# Reading a minibinder interface through its side chains

The target is a T9SS type A sorting domain-containing protein from Flavobacteriales, or possibly one domain of it.

Target sequence: MRKFLFLFLFGIIGFGQMKAQSFQMGKSPQAANDKELIAYPNPAKDFLYLKTTDPNVKIKSATFYSILGNVVADVQINANYSEIRIDKLKQGRYLMRYVLSNNTQKIIQIIKQ

Starting binder sequence: SEEEKEEELEELREFLEFLKSFLKNIEKNHAKLKKALKKDPGDKKLQKRVKEYSDFEKFLKEEIREIEEELAAN

Backbone model:
């Protein structure tokens, strides 16, 4: 088995701020109760890390909206893990809309510090 | 526990208020984009942006309704 796969799993398991602010609201009724994407840390400073809970599902894209409803970042990912640099975003609340390879769309509130 | 459930419900209420405020701002931007499109109906980028905001507005309204139903059930 390849070492890099195990390293990804350890990185996700090691994050301790569970029960967090992420509400998983999706279009699929069967998957509505499962968290399909983990976004951490939240609050975030310079980086936000995204990982799908099912490694066979990829993140197509993530779009960040300011509280005023403007798109402030639009990122094409096409992977099950991504590091997003957000150091240029102002402090505040953002709504991140993401699209998965299974066509699920969901939103997460991101707090930039 | 009952205390943990109460905290989760309060967090959900706070998120609902955020989404409602956010939806109002999305509706304002959607209206501005529709006005811009009327001035330049052949602008493909503007057509796409208007549709994106329309679809997102519908998605947000559905999410808000689902959260309101969840809160009403508890």
């Amino acid at each position: 088995m390849r070492k890099f796969l195990f390293l990804f799993l350890f990185g996700i398991i090691g994050f301790g701020q569970m029960k967090a602010q992420s509400f998983q609201m999706g279009k699929s009724p069967q998957a509505a109760n499962d968290k399909e994407l983990i976004a951490y840390p939240n609050p975030a400073k310079d980086f936000l890390y995204l990982k799908t809970t099912d490694p066979n599902v990829k993140i197509k894209s993530a779009t960040f909206y300011s509280i005023l409803g403007n798109v402030v970042a639009d990122v094409q990912i096409n992977a099950n893990y991504s590091e997003i640099r957000i150091d240029k975003l102002k402090q505040g609340r953002y709504l991140m809309r993401y699209v998965l390879s299974n066509n699920t769309q969901k939103i997460i509130q991101i707090i930039k510090q | 526990s009952e205390e943990e459930k109460e905290e989760e419900l309060e967090e959900l209420r706070e998120f609902l208020e955020f989404l409602k405020s956010f939806l109002k701002n999305i509706e304002k931007n959607h209206a501005k984009l529709k006005k811009a499109l009327k001035k330049d109906p052949g602008d493909k980028k503007l057509q796409k942006r208007v549709k994106e905001y329309s679809d997102f507005e519908k998605f947000l309204k559905e999410e808000i309704r689902e959260i309101e139903e969840e809160l009403a059930a508890n």

The binder has 74 residues and two helices. They lie against target strands bearing Y65, R93, L95, R97 and the stretch from Q105 to Q109, and beside a target loop running from S66 to N70. The site offers nonpolar side chains, long charged ones and exposed backbone.

All structures and binding effects here come from computation rather than measurement. Each variant is compared with the parent sequence, meaning the best design up to that point.

## 1. L60Y

For this binder, L60Y is predicted to hinder binding. Binder L60, on helix 2, only grazes target L95 and I107. With tyrosine there, the model finds no reliable placement for the binder. A larger ring tipped with a hydroxyl may fit poorly beside these nonpolar residues. The starting design remains the parent sequence.

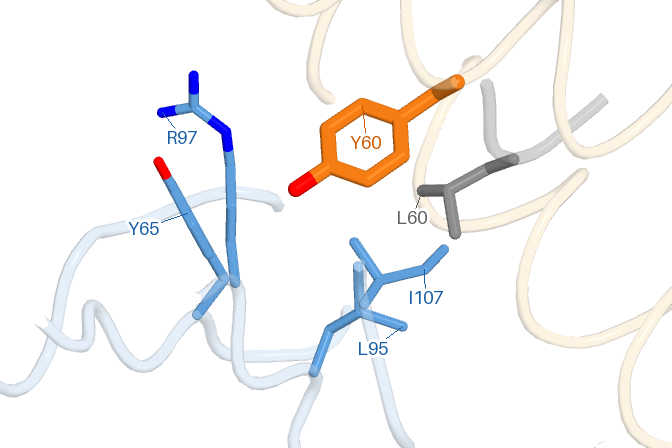
L60Y near target Y65, L95, R97 and I107, with the old side chain gray, the new one orange and target residues blue. The close-ups each come from a single predicted structure, whose polar contacts are dashed; a bond that most other predictions lack is treated as absent in the text.

## 2. F15V/F18Q/F22I/F56W

By the model's reckoning, F15V/F18Q/F22I/F56W is a weaker binder than the parent sequence. Binder F15 originally rests on target F23, while binder F18, F22 and F56 cover a patch that includes target Y65, L95 and I107. The variant has no dependable bound arrangement. Stripping rings from helix 1 while enlarging one on helix 2 plausibly spoils the fit, but no single change can be blamed.

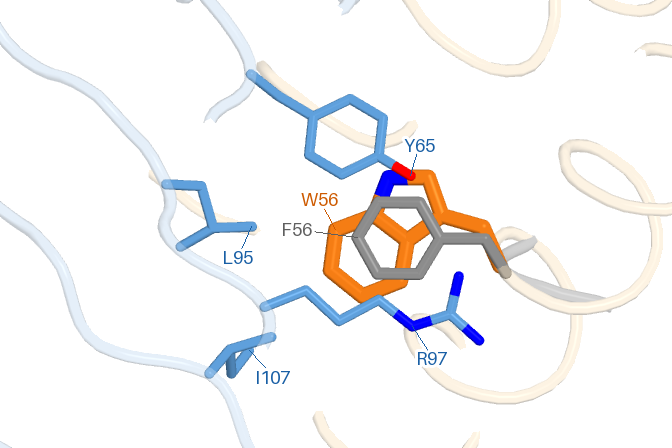
F56W near target Y65, L95, R97 and I107, with the variant laid onto the earlier pose.

## 3. E11N

Predicted binding after E11N is worse than that of the parent sequence. Binder E11, on helix 1, has only glancing contact with target K19 and F23, and the variant cannot be placed with confidence. Losing a negative charge near a lysine could matter, though such faint contacts explain little. E11 stays.

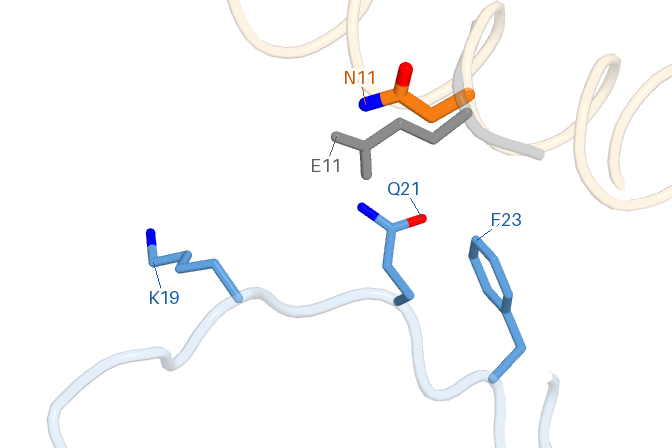
E11N near target K19, Q21 and F23, with the variant overlaid on the earlier pose.

## 4. F15H

With F15H, interaction with the target is expected to be essentially unaffected. The binder shifts, and the smaller, more polar histidine brushes target F6 in place of phenylalanine's packing against target F23. That original contact seems to contribute little in this arrangement. The change is not carried forward.

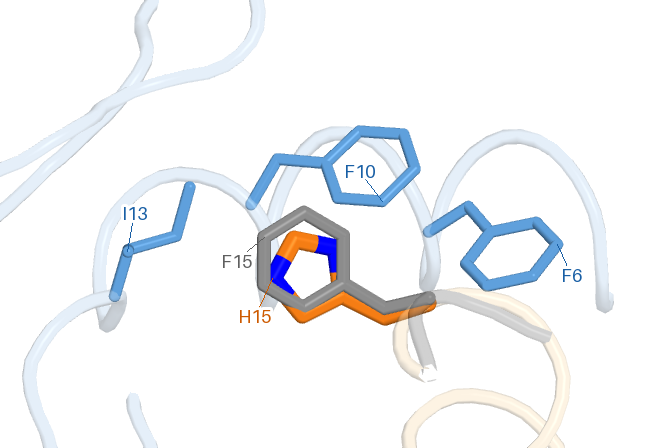
F15H near target F6, F10 and I13, with the old binder laid onto the new pose.

## 5. L12A

L12A is computed to be binding-neutral. Neither leucine nor alanine at this helix 1 position keeps a steady hold on the target, so although the pose moves, shortening the side chain gives up no direct packing. The parent sequence is unchanged.

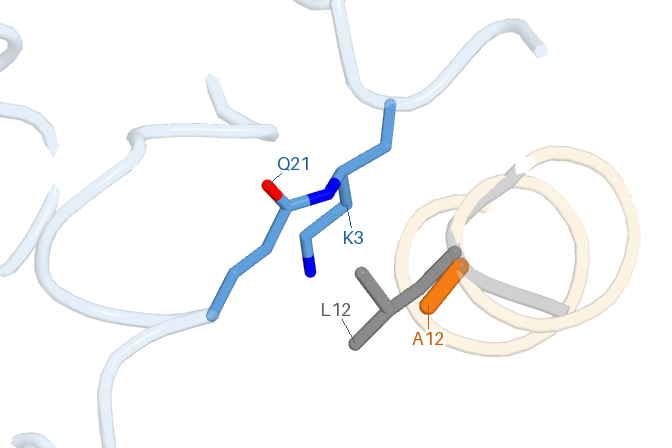
L12A near target K3 and Q21, with the old binder overlaid on the new pose.

## 6. E7A/S21V/F56L/E66K

The model rates E7A/S21V/F56L/E66K a stronger binder than the parent sequence. Binder positions 7, 21 and 66 have no consistent target contact before or after. On helix 2, F56 lies against target Y65, R97 and I107, whereas the smaller leucine retains only Y65. The binder moves, bringing its R49 against target V71.

These contacts do not readily explain the gain. Altered surface charge or helix stability might contribute, but the effects cannot be separated. This variant becomes the parent sequence.

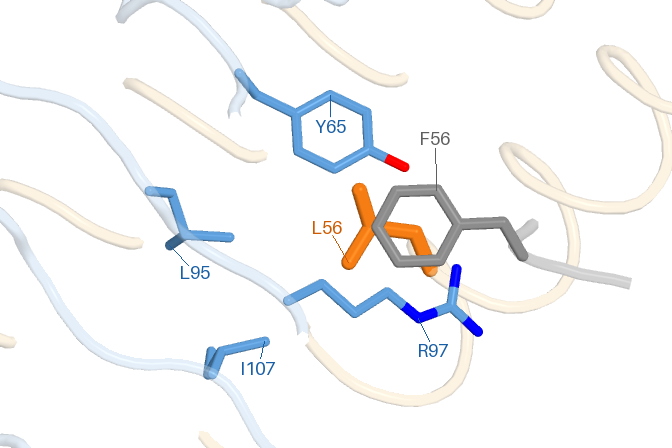
F56L beside target Y65, L95, R97 and I107.

## 7. L12H/Y53M/F59V/L60F

Modelled binding after L12H/Y53M/F59V/L60F falls below that of the parent sequence. Binder position 12 stays out of contact. Binder Y53 sits against target Y65 and G69 and hydrogen-bonds to the G69 backbone, and methionine does none of this. Binder position 59 trades target Q105 for I107, while the new F60 presses on target L95 and I107.

In the shifted pose, binder F15 reaches target I108, but binder N29 loses its hydrogen bonds to target G69 and N70. Extra packing on the strands may fail to repay the losses at the loop. The changes are dropped.

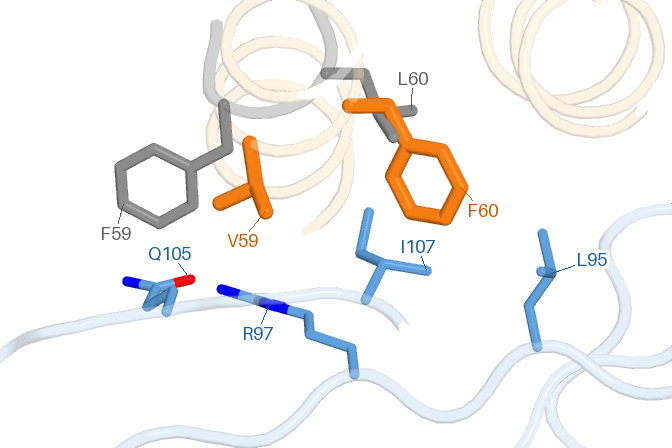
F59V/L60F near target L95, R97, Q105 and I107, with the old binder laid onto the new pose.

## 8. R49N

R49N is predicted to leave the interaction about where it was. On helix 2, binder R49 leans on target V71 and forms a salt bridge with target D74. The shorter, neutral asparagine does neither. As the pose adjusts, binder E63 meets target I107 and binder N29 loses its bond to target N70. The salt bridge appears dispensable, as exposed ones often are, but the parent sequence keeps R49.

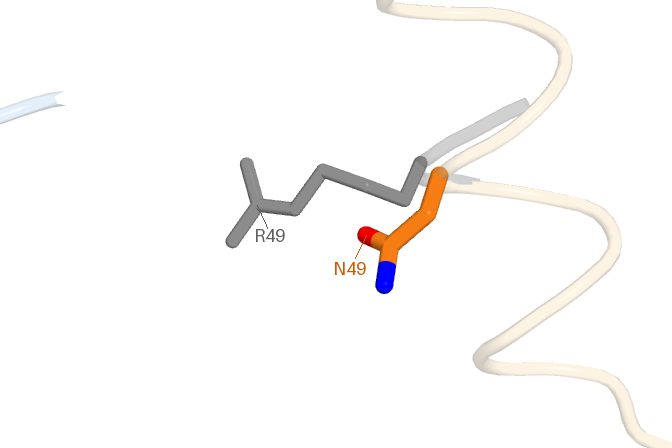
R49N, with the old binder laid onto the new pose and no target residue near enough to draw.

## 9. N25W

For this binder, N25W is neutral for predicted binding. Binder N25, on helix 1, hydrogen-bonds to the backbone of target I67 and rests against target L68. Tryptophan keeps only the L68 contact. The binder shifts, its F22 gaining target G69 while its N29 and R49 let go of target N70 and V71, respectively. Nonpolar contact may roughly offset these losses. N25 is retained.

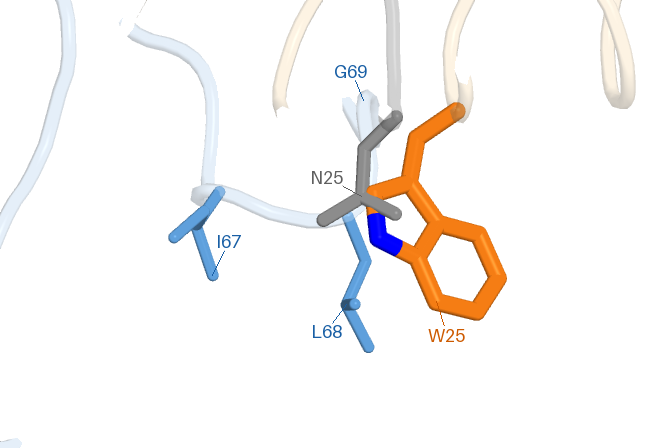
N25W beside target I67, L68 and G69.

## 10. I26Y

By the model's reckoning, I26Y is a far stronger binder than the parent sequence. Isoleucine at this helix 1 position meets only target G69, while tyrosine also reaches target Y65. Glycine has no side chain, so it leaves backbone open for a flat ring to cover.

The binder also resettles, putting its F15 against target I107 and I108 and its E11 against target L7. Binder N29 and Y53 give up their hydrogen bonds to target G69. The benefit may therefore come from both the ring and the new seating. I26Y joins the parent sequence.

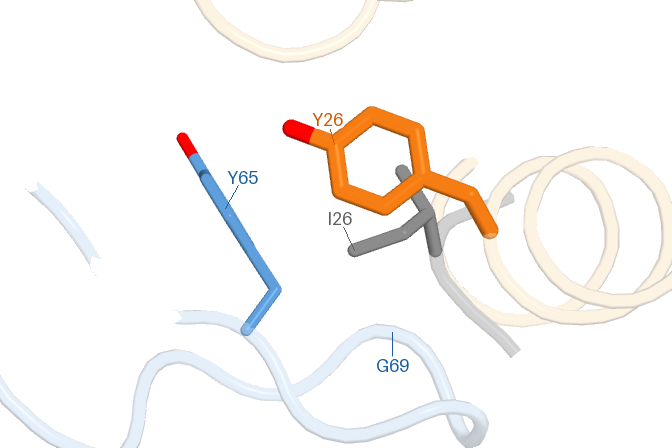
I26Y beside target Y65 and G69.

## 11. L9R/L19F/Y53K/N74Y

Computed binding after L9R/L19F/Y53K/N74Y is far worse than that of the parent sequence. Binder positions 9 and 74 make no lasting target contact in either form, and Y53K removes only a light touch on target G69. At binder position 19, phenylalanine adds target L95 to leucine's contact with I107.

Meanwhile binder F15, a helical turn away, slides from target I107 and I108 to L95. Crowding by the new ring is one possible cause, though this variant cannot isolate it. None of the changes is kept.

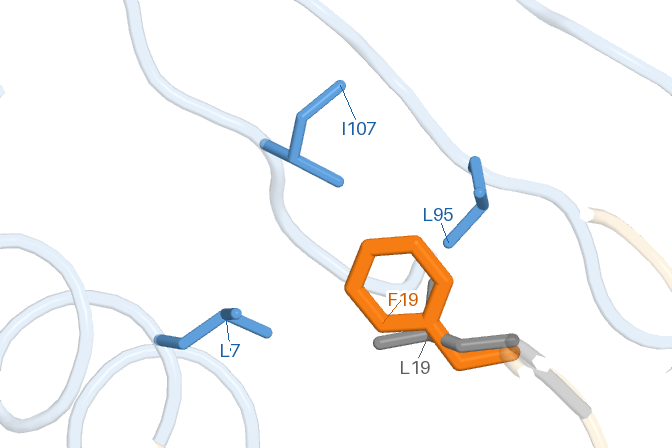
L19F near target L7, L95 and I107, with the old binder overlaid on the new pose.

## 12. L56F

L56F is predicted to help binding. Leucine reaches only target Y65, whereas the restored phenylalanine spans target Y65, L95, R97 and I107. A broad ring suits this mix of aromatic surface, branched side chains and arginine's hydrocarbon stem. Binder F15 and L19 also settle onto target L95, although binder E11 and L60 lose some packing.

The change is carried forward. It suggests that variant 6 succeeded despite F56L, though the surrounding sequence has since changed.

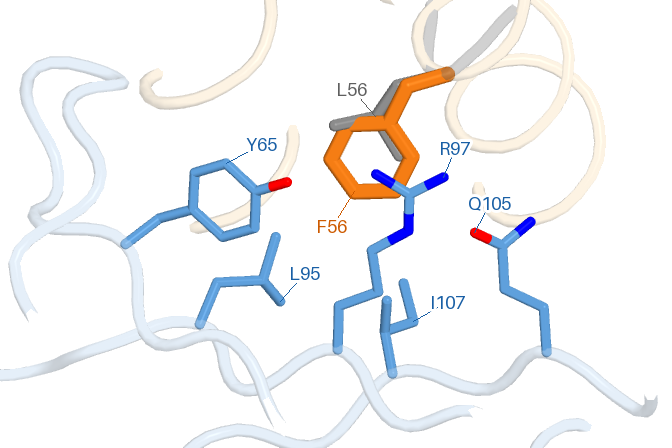
L56F near target Y65, L95, R97, Q105 and I107, with the old binder laid onto the new pose.

## 13. F56T

With F56T, interaction with the target is expected to be strongly disfavoured. Threonine hydrogen-bonds to target R97, and binder F59 moves against that arginine too, but the ring's coverage of target Y65, L95 and I107 is gone. A small polar side chain appears to be a poor exchange for broad nonpolar packing here. F56 stays.

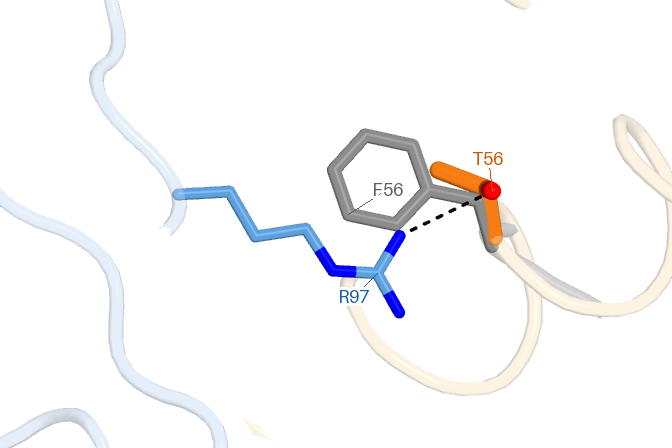
F56T beside target R97, with the old binder overlaid on the new pose.

## 14. E4Q/E11D/F15I/F18M

The model makes E4Q/E11D/F15I/F18M a much weaker binder than the parent sequence. The new Q4 and D11 merely skim the target. Binder F15 by now lies across target L95, I107, I108 and Q109, and isoleucine holds none of them. At binder position 18, methionine keeps target R93 and L95 and adds Q109, but loses I67 and Y94.

Binder E17 gains a salt bridge to target R93, while binder F56 slips off target L95. Lost aromatic packing is the likeliest explanation, though each change's share is unknown. The parent sequence stands.

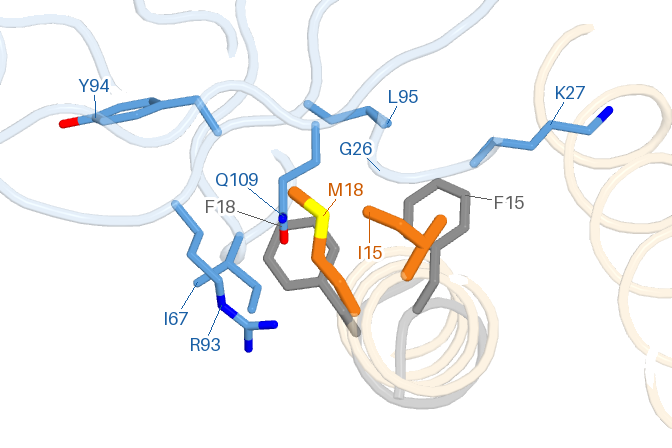
F15I/F18M near target G26, K27, I67, R93, Y94, L95 and Q109.

## 15. F22V/N25L/L60V/E70W

Predicted binding after F22V/N25L/L60V/E70W is far below that of the parent sequence. Binder F22 normally bridges target Y65 and L95 on the strands and S66, I67 and G69 in the loop. Valine is probably too short for that, and leucine cannot supply binder N25's side-chain hydrogen bond to target I67. Binder L60 has only marginal contact to lose, and E70 nothing steady. No trustworthy pose emerges to distinguish these effects, and the variant is set aside.

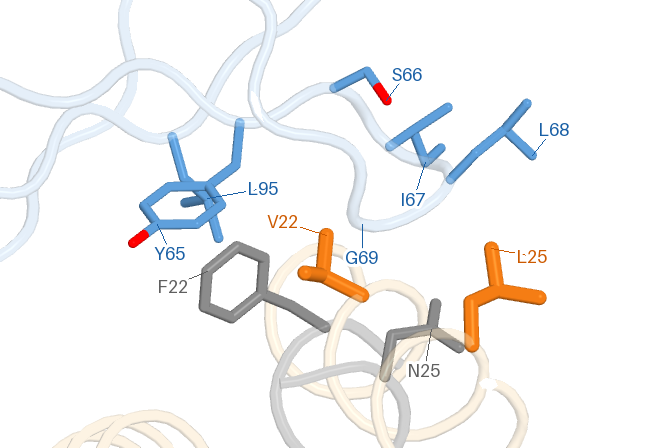
F22V/N25L near target Y65, S66, I67, L68, G69 and L95.

## 16. L19F

With L19F alone, the modelled interaction is disfavoured. Both side chains contact target L95 and I107, so the difference shows in their neighbours. As the pose shifts, binder F15 loses those same target residues and binder F56 loses target L95. The larger side chain seems to displace rings that already fit, consistent with variant 11. Leucine is kept.

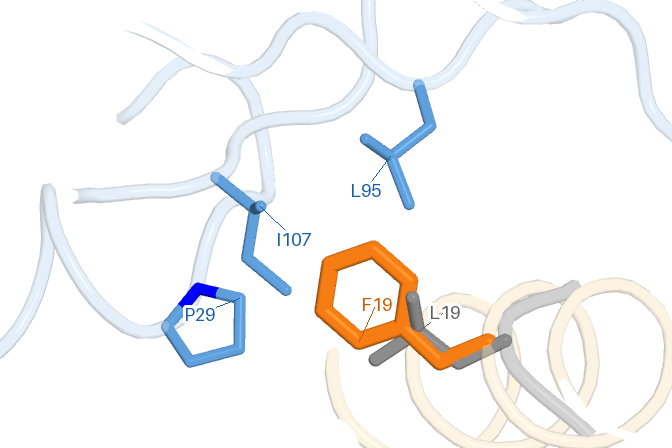
L19F beside target P29, L95 and I107.

## 17. F22H

For this binder, F22H is predicted to hinder binding severely. Histidine keeps contact with target Y65, S66, I67 and L95, loses G69 and adds a hydrogen bond to the S66 backbone. Binder Y26 also regains contact with target Y65. Such similar contacts hardly explain so large a drop. Burying a polar ring may cost more in lost hydration than the new bond returns. F22 remains.

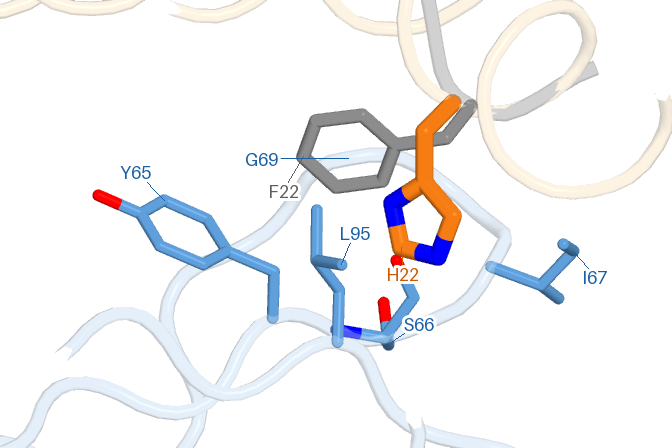
F22H beside target Y65, S66, I67, G69 and L95.

## The best design

Variant 12 is the overall best, with far better predicted binding than the start and a confidently modelled interface. Because position 56 returns to phenylalanine, its net changes are E7A/S21V/I26Y/E66K.

Final sequence: SEEEKEAELEELREFLEFLKVFLKNYEKNHAKLKKALKKDPGDKKLQKRVKEYSDFEKFLKEEIRKIEEELAAN

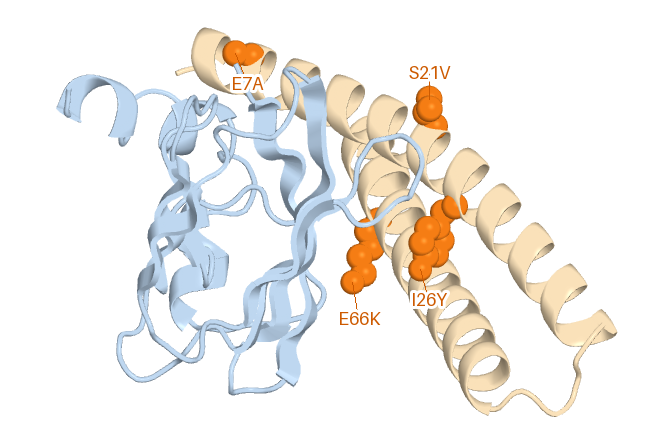
The final complex, with the target pale blue, the binder pale orange and side chains that differ from the start as orange spheres.

## What this target wants

The predictions favour a largely aromatic binder face over target Y65, L95 and I107. The clearest preferences on the binder are phenylalanine at 22, joining strands and loop, phenylalanine at 56, spanning the strands, and tyrosine at 26, against target G69. Among these rings, binder position 19 does better with leucine than phenylalanine.

Binder F15, F18 and F59 extend the packing, although the case for keeping them rests on contacts and combined changes. At the loop, binder V21 touches target I67, and binder N25 and N29 hydrogen-bond to the backbone of target I67 and L68, respectively. Position 25 also tolerates tryptophan.

The predictions argue against adding bulk at binder position 19, placing tyrosine at 60 or swapping E11 for asparagine. Above all, they favour keeping nonpolar rings at 22 and 56 over polar replacements, even ones that gain a hydrogen bond.